# What a mostly helical face of NrdR asks of a small binder

Near the tail of this target, a phenylalanine ring on a helix sits in the middle of a greasy patch, and a strand and a helix of the binder both rest against it. The target is NrdR from Lentisphaera, a transcriptional repressor that controls genes for ribonucleotide reductase. The binder is a minibinder of 86 residues.

The structures and the effects on binding described here are all computed, not measured, so whether any of these designs really binds is unknown.

Target, NrdR: MRCPECSNTSNKVLETRLSKDRNILRRRRQCNSCNTRFSTQEEMVRGDLMVIKSGGRKEDFNIQKVREGLQLALRKRPVGDDAINEAVENIKLSVSDRLDREVFSHEIGEMVMIELKRLDEVAYVRFASVYREFKDASEFIETIQSMQSVDYDSDQQ

Starting design: GPRPGDRAELVDRYEIFGEPAETRLRVERDPDDPDYFILSEVSRYIDDDGEREVAAEPERGRLDEIIEEVEEVLRDLAEAARAGNF

Modelled complex:
């Protein structure tokens, strides 16, 4: 590790802390040449985890897709970033515990649903729902639009 | 009094872990003010404790505001479905 000020590689560790997810070591270091203090973090590199898609195709596990899915499901819900970050870490740990280094896409979806049920039930059912084709939504909107022109009181003569 | 044409409803039926579930979007004219409408979203599903009912907070507004809110809800649902393709 090179000092950010002088590039010297000789330094000493002043303090080491393990993050609460147990995967990251944070170290405070001091350069032996210029006394600049700086921080590093170290994490265990686990083997690549593969996601098996519905067509049998494999791709690398992408935790950012999980975060984005949670963020979309929780849009406008009263759930803060700390809770979303915790859910992302819970899913990351669940996926990392797999011995075969592979996970099906639908299994990740189930893990996301477990976290959503804990976080916000409205988001949970919204994520689980599959709104049908555009046709049904168009008919719904057309019906709403027609309500403006209806004479509500004329029905009684 | 209420009559056909005073509300609109969209029902989506699906499954959660193999059990039936449904979500109902409903727009009704506000009975206290004919210029205002109420959007509600109510879902029902089954878990280990039995049947559950979940309701988002209702939205109240003029018809054009409610149409915008419905379109936003439908857009958010479509995006969530695509985001669930991990």
């Amino acid at each position: 590790m090179r000092c950010p000020e002088c590039s010297n590689t000789s330094n000493k560790v002043l303090e080491t802390r393990l993050s609460k997810d147990r995967n990251i070591l944070r170290r405070r270091r001091q350069c032996n040449s210029c006394n600049t203090r700086f921080s590093t973090q170290e994490e265990m590199v686990r083997g690549d985890l593969m996601v098996i898609k519905s067509g049998g195709r494999k791709e690398d596990f992408n935790i950012q897709k999980v975060r984005e899915g949670l963020q979309l499901a929780l849009r406008k819900r009263p759930v803060g970033d700390d809770a979303i970050n915790e859910a992302v870490e819970n899913i990351k740990l669940s996926v990392s515990d797999r011995l075969d280094r592979e996970v099906f896409s639908h299994e990740i979806g189930e893990m996301v649903m477990i976290e959503l049920k804990r976080l916000d039930e409205v988001a949970y059912v919204r994520f689980a729902s599959v709104y049908r084709e555009f046709k049904d939504a168009s008919e719904f909107i057309e019906t709403i639009q027609s309500m403006q022109s209806v004479d509500y009181d004329s029905d009684q003569q | 009094g209420p009559r056909p044409g005073d509300r609109a409803e969209l029902v989506d039926r699906y499954e959660i872990f193999g059990e039936p579930a449904e979500t109902r979007l409903r727009v009704e004219r506000d009975p206290d003010d004919p210029d205002y409408f109420i959007l509600s979203e109510v879902s029902r599903y089954i878990d280990d404790d039995g049947e559950r009912e979940v309701a988002a907070e209702p939205e109240r507004g003029r018809l054009d505001e409610i149409i915008e809110e419905v379109e936003e809800v439908l857009r958010d649902l479509a995006e969530a479905a695509r985001a669930g393709n991990f």

The ring is the target's Phe140. In the starting model, the binder's Ala8, Leu10, Leu25 and Val70 all touch it. Around it lie the target's Ile144 and Met147, also greasy, and further off come charged residues: Lys76, Lys117, Glu121 and Arg126. Each variant below changes one or two binder residues of the current best design, called the template. A mutation is kept only if the variant is predicted to bind better.

## The binder's helix and first strand

What if the helix offers the target a shorter side chain, through leucine 63 to valine? The variant is predicted to bind about as well as the template, which stays as it is. Leu63 lies against the target's Ile144, Gln145 and Gln148. Val63 still meets Ile144 and Gln148 but lets go of Gln145. Valine is the smaller residue, which probably accounts for the lost contact, and enough greasy surface seems to remain.

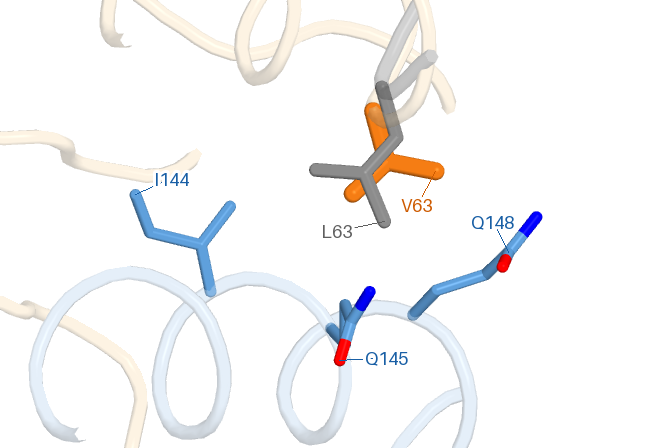
Leucine 63 to valine, with the old side chain in gray, the new one in orange and the target's Ile144, Gln145 and Gln148 in blue. Dashes in these pictures mark polar contacts in a single prediction; the description keeps to bonds found in a majority of the models.

How does the first strand respond to aspartate 12 to glutamate together with tyrosine 14 to methionine? This variant is predicted to bind worse, so neither mutation is carried forward. Asp12 touches the target's Tyr131, whereas Glu12 only comes loosely near Arg132. Tyr14 rests on Ala128 and Ser129; Met14 keeps Ser129, gains Val125 and loses Ala128. Swapping a flat aromatic ring for a flexible chain may cost something here, but the two mutations came together and the drop can't be assigned to either.

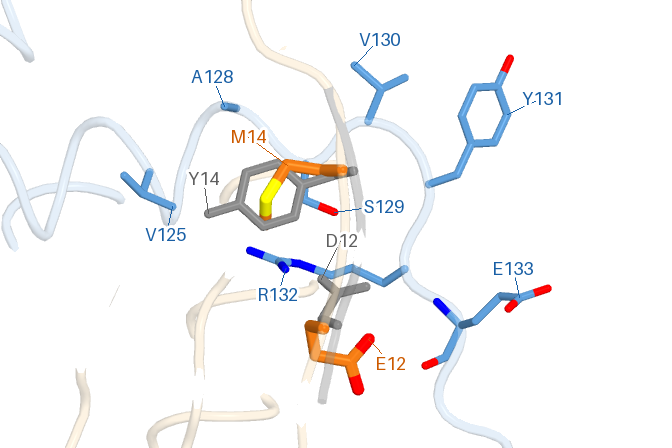
Tyrosine 14 to methionine and aspartate 12 to glutamate, near the target's Val125, Ala128, Ser129, Tyr131 and Arg132.

Can the binder take glycine 1 to glutamate and isoleucine 16 to valine at once? Again the variant is predicted to bind worse than the template, and both mutations are dropped. Gly1 starts with a backbone hydrogen bond to the target's Tyr152, and Glu1 has no lasting contact. Ile16 sits against Tyr124 and Ala128, while Val16 holds only Tyr124. The smaller valine plausibly covers less of this greasy spot, though the lost hydrogen bond at position 1 could matter just as much.

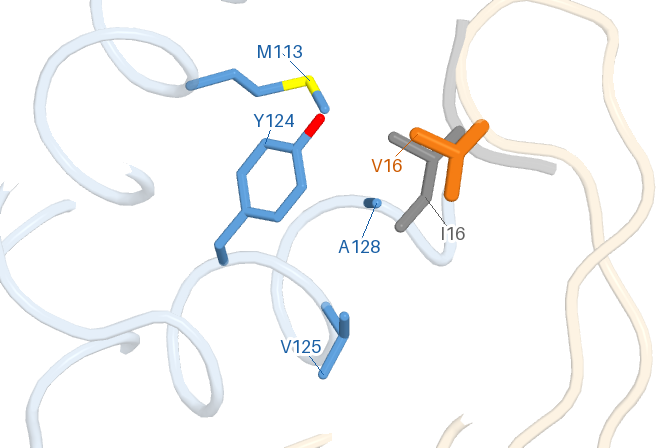
Isoleucine 16 to valine, beside the target's Tyr124, Ala128, Val125 and Met113.

## The helix's charged side and the third strand

What does reversing a charge do, with glutamate 72 to lysine? The prediction hardly moves: this variant binds about as well as the template in the model, and the template stays. Glu72 forms a salt bridge with the target's Lys76. Lys72 instead puts one positive charge near another, which should be unfavorable. Since the prediction doesn't fall, that salt bridge may contribute little.

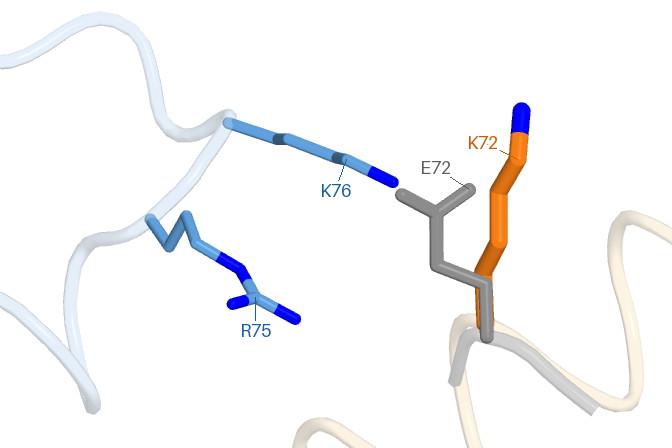
Glutamate 72 to lysine, close to the target's Arg75 and Lys76.

Does a hydroxyl matter on the third strand, where phenylalanine 37 becomes tyrosine? Not noticeably, as the variant is predicted to bind on a par with the template, which is unchanged. Phe37 lies against the target's Met147, and so does Tyr37. Elsewhere, the binder's Ala8 gains Ile144 as Val27 loses Met147. Both side chains are aromatic, which may be why the contact with Met147 survives.

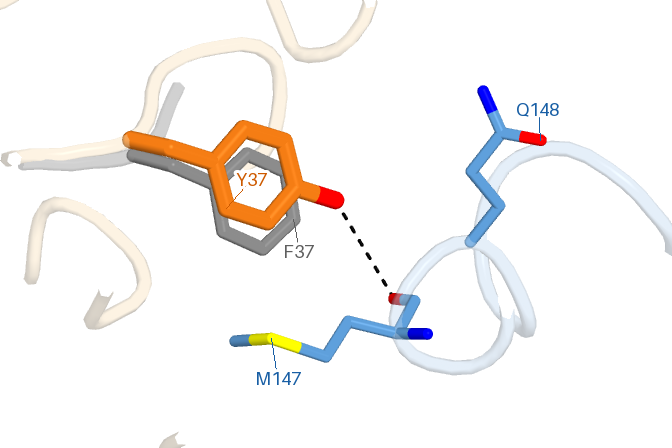
Phenylalanine 37 to tyrosine, against the target's Met147 and Gln148.

## The N-terminal loop and the fourth strand

Is the arginine near the start of the chain important, or can arginine 3 to histidine replace it? The variant is predicted to bind about equally well, and the template keeps its arginine. Arg3 only hovers near the target's Val150, Tyr152, Ser154 and Asp155, and His3 has no lasting contact at all. With so little held there to begin with, there is probably little to lose.

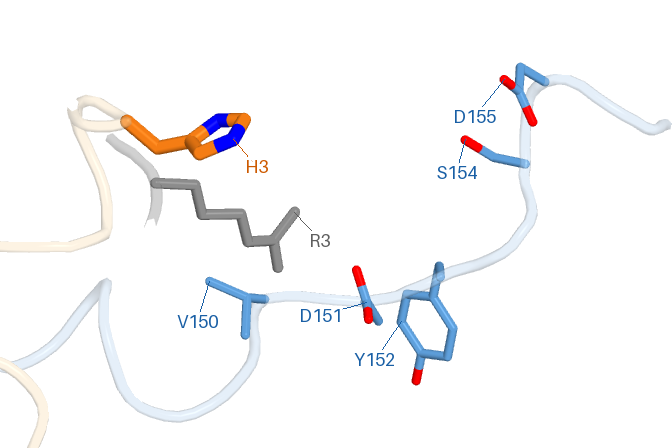
Arginine 3 to histidine, with the target's Val150, Tyr152, Ser154 and Asp155 nearby.

What if the same arginine 3 to histidine comes with arginine 52 to tyrosine on the fourth strand? Now the variant is predicted to bind worse, and neither mutation is kept. Arg52 makes a salt bridge with the target's Glu121; Tyr52 has no lasting contact with the target. His3 stays only loosely near Tyr152. Because histidine 3 alone leaves the prediction level, the loss points to position 52. Tyrosine carries no positive charge to pair with Glu121, which likely explains it.

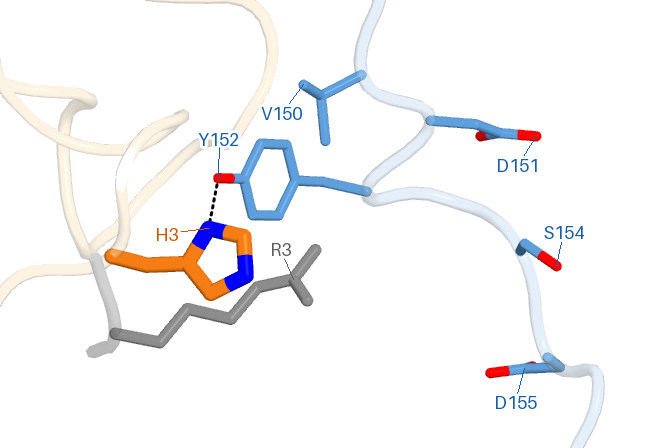
Arginine 3 to histidine in the variant that also carries tyrosine 52, near the target's Val150, Tyr152 and Asp155.

Would a slightly longer acid help in the loop, with aspartate 6 to glutamate? It is predicted to make no real difference, and the template stands. Asp6 comes only loosely near the target's Met147, as does Glu6. Small shifts appear along the helix, where Ala80 gains Arg126 and Ala83 gains Leu72 and Phe127, while Glu79 loses Leu72. The charge is the same and the contact is equally slight, so a level result is unsurprising.

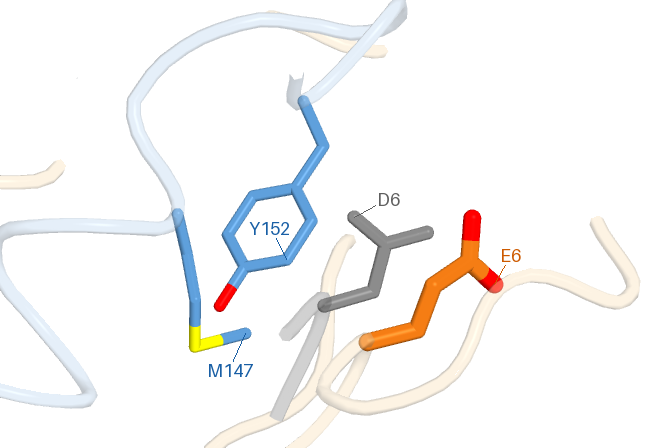
Aspartate 6 to glutamate, near the target's Met147 and Tyr152.

## Around the target's Met147 and Phe140

Can an aromatic ring do the work of a charged chain, with arginine 29 to tyrosine on the second strand? The variant is predicted to bind about the same as the template, which is retained. The side chain of Arg29 hydrogen-bonds to the backbone of the target's Met147. Tyr29 makes that bond too, and also lies against Met147. Both residues can hydrogen-bond, which may be what counts; the added greasy contact brings no predicted gain.

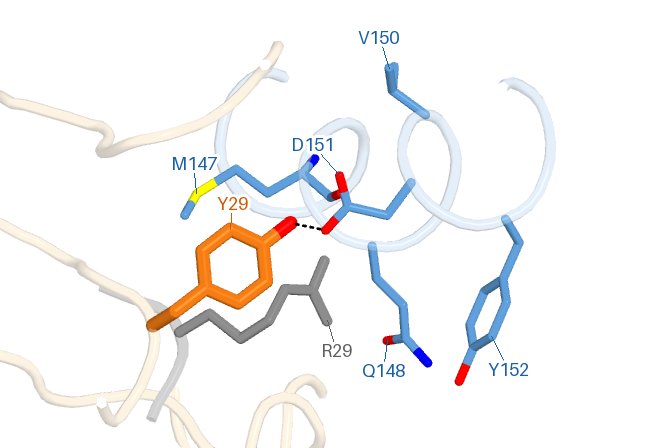
Arginine 29 to tyrosine, with the target's Met147, Gln148 and Tyr152.

What if the patch around Phe140 is refitted, with alanine 8 to valine and leucine 25 to isoleucine? Binding is predicted to be much as before, so the template keeps both original residues. Ala8 touches the target's Phe140 and Thr143, and Val8 adds Ile144 and Met147. Position 25 meets Phe140 either way. Meanwhile, Leu10 loses Asp136 and Phe86 loses a backbone hydrogen bond to Ser105. The gains and losses may offset one another, and more contacts at position 8 don't amount to a better prediction.

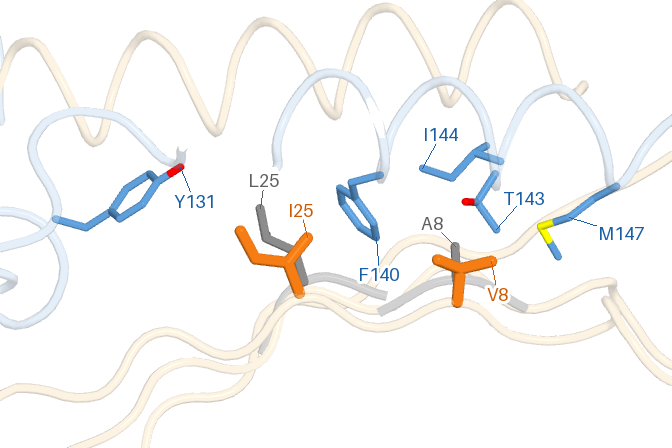
Alanine 8 to valine and leucine 25 to isoleucine, around the target's Phe140, Thr143, Ile144 and Met147.

## The end of the helix and position 14

How much does the far end of the helix care about shape, given leucine 77 to methionine and glycine 84 to proline? Very little, it seems: the variant is predicted to match the template, and neither mutation is adopted. Leu77 touches the target's Arg126 and Tyr131, while Met77 keeps only Arg126. Gly84 is just within reach of Phe127, and Pro84 has no steady contact. Ala83 does pick up Phe127, which may make up for part of the loss.

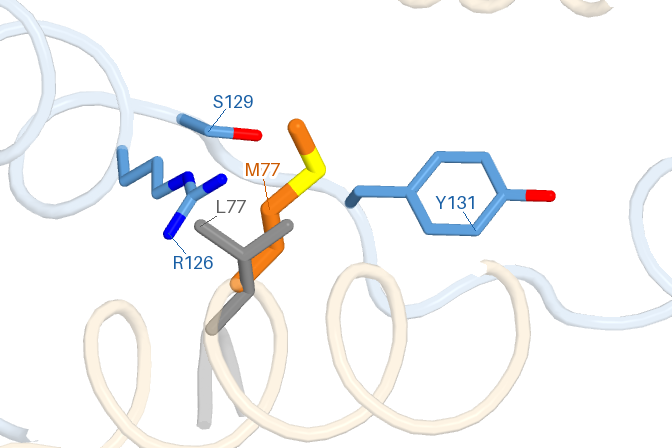
Leucine 77 to methionine, near the target's Arg126, Ser129 and Tyr131.

What does position 14 do without its hydroxyl, in tyrosine 14 to phenylalanine? This variant is predicted to bind better, and phenylalanine 14 joins the template. Tyr14 lies on the target's Ala128 and Ser129. Phe14 keeps both and adds Val125 and Val130. The likely reason is polarity, since a ring with no hydroxyl suits a surface made largely of alanine and valine.

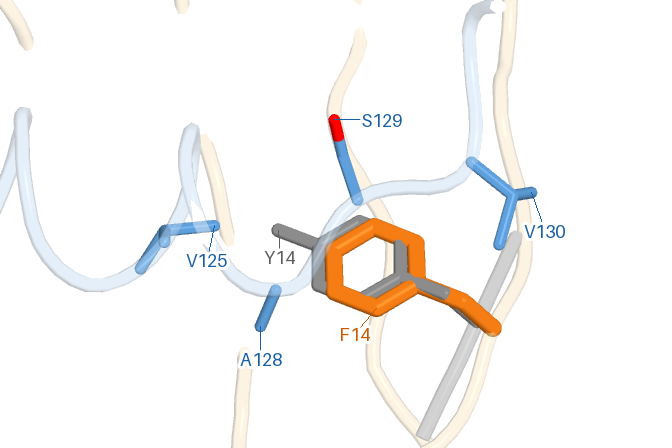
Tyrosine 14 to phenylalanine, against the target's Val125, Ala128, Ser129 and Val130.

## The fourth strand, mid-helix and the C-terminal end

What happens if two valines shrink together, with valine 54 to alanine on the fourth strand and valine 70 to alanine on the helix? The variant is predicted to bind better than the template, and both alanines are carried forward. Ala54 still touches the target's Glu121 and Val122, as Val54 did. Val70 lies on Phe140 and Ile144, while Ala70 is only loosely near them. Ala8 gains Ile144 and Glu71 gains Ile141, but Phe17 loses Glu110 and Leu77 loses Tyr131. The contacts don't clearly explain the gain, and neither alanine can be credited alone.

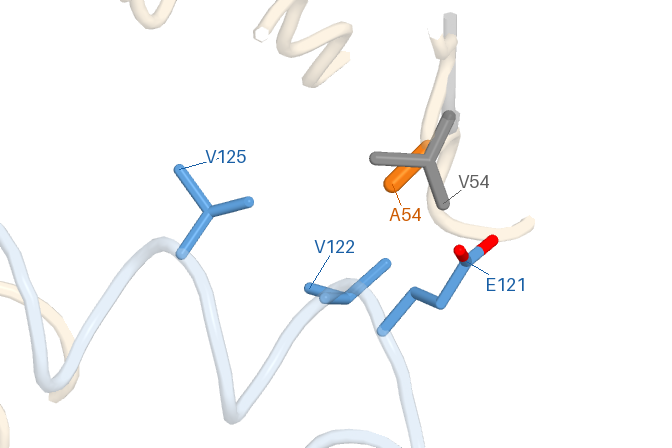
Valine 54 to alanine, near the target's Glu121, Val122 and Val125.

How far does the design lean on its last residue, with arginine 29 to glutamate and phenylalanine 86 to leucine? The variant is predicted to bind about as well as the template, which keeps Arg29 and Phe86. Yet the contacts change a great deal. Glu29 loses the hydrogen bond to the backbone of Met147. Phe86 rests among the target's Lys65, Val66, Ile108, Gly109, Val112 and Phe127, and Leu86 gives up all of these, staying only loosely near Lys53 and Ser105. The contacts don't explain why the prediction holds.

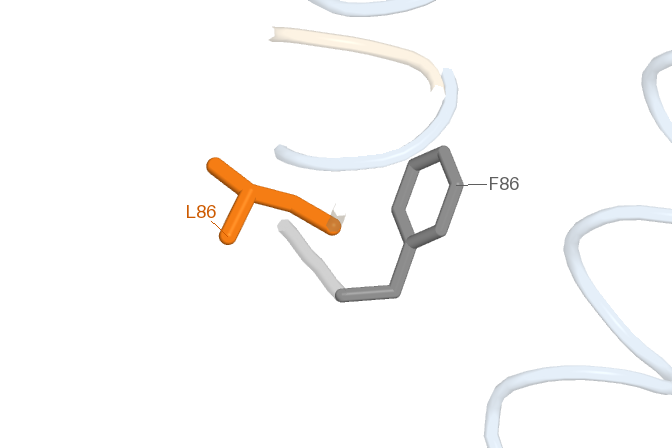
Phenylalanine 86 to leucine, with the old binder laid onto the new pose and no target residue close enough to be drawn.

## Acids on the helix and outer strands

Is a shorter acid enough at the helix's end, with glutamate 79 to aspartate? The predicted binding is level with the template, which keeps its glutamate. Glu79 forms a salt bridge with the target's Arg75 and touches Leu72. Asp79 keeps the salt bridge but loses Leu72, as might be expected of a shorter side chain. The charge they share may be what matters most.

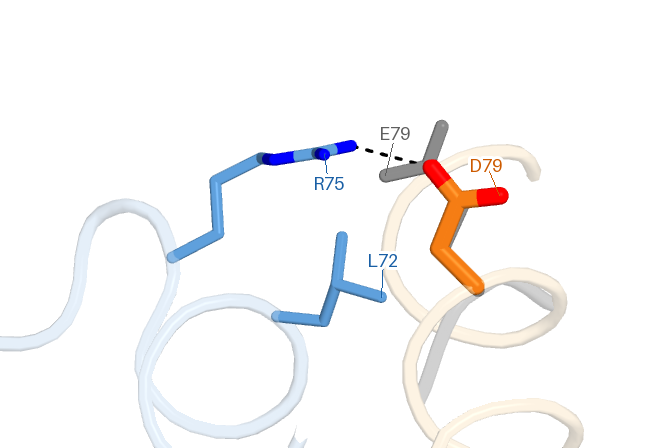
Glutamate 79 to aspartate, beside the target's Leu72 and Arg75.

Do the acids on the outer strands matter, in glutamate 9 to asparagine with glutamate 28 to aspartate? The variant is predicted to bind about the same, so the template is unchanged. Position 9 stays loosely near the target's Phe140 and position 28 loosely near Met147, both before and after. Ala8 loses Ile144. Neither acid holds the target firmly, so there is probably little for these mutations to disturb.

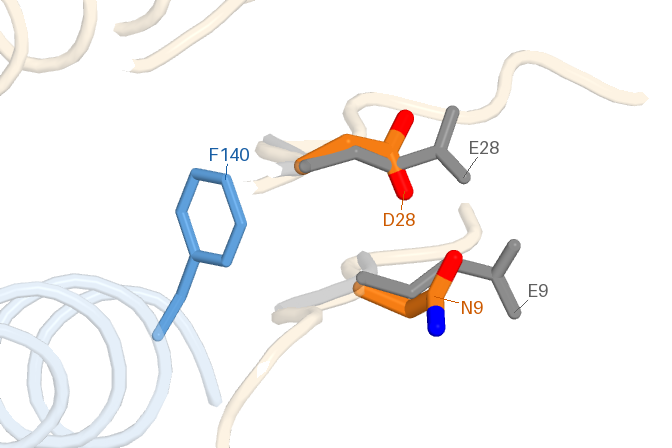
Glutamate 9 to asparagine and glutamate 28 to aspartate, with the target's Phe140.

The best design overall is therefore the starting one with three mutations: tyrosine 14 to phenylalanine, valine 54 to alanine and valine 70 to alanine. It is predicted to bind better than the start.

Final design: GPRPGDRAELVDRFEIFGEPAETRLRVERDPDDPDYFILSEVSRYIDDDGEREAAAEPERGRLDEIIEEAEEVLRDLAEAARAGNF

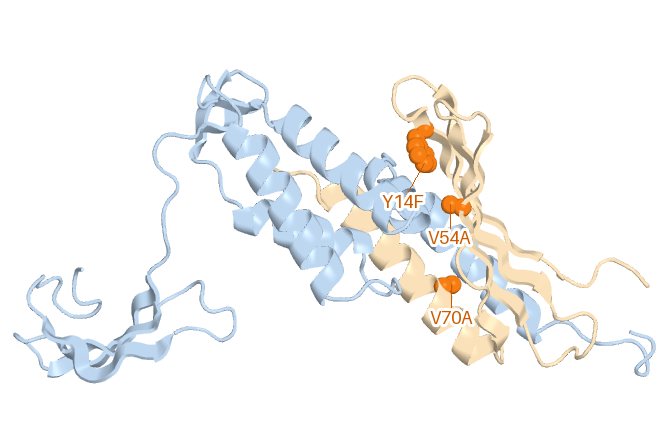
The whole final complex, with the target in pale blue, the binder in pale orange and the side chains that differ from the start as orange spheres.

## What this target wants from a binder

The predictions favor a greasy core with a few well-placed charges. At position 14, they favor a nonpolar aromatic ring against Val125 and Ala128: phenylalanine is preferred to tyrosine, and methionine did worse, though only alongside a change at position 12. At position 52, they favor a positive charge facing Glu121, and tyrosine is best avoided.

Isoleucine 16 and glycine 1 look worth keeping, but they were changed together, so either could be the one that matters. Alanines at 54 and 70 are favored as a pair, a reminder that filling more space isn't always better.

Around Phe140, Ile144 and Met147, the need is for greasy side chains, with some freedom in which. Valine serves about as well as leucine at 63, tyrosine as well as phenylalanine at 37, and the joint change to valine 8 and isoleucine 25 is neutral too. Position 29 accepts arginine or tyrosine.

Not every visible contact carries weight in the predictions. The salt bridge from position 72 seems dispensable, and positions 3 and 6 tolerate change. Phenylalanine 86 fills a greasy pocket, yet losing it alongside arginine 29 left the prediction level, so its importance remains open.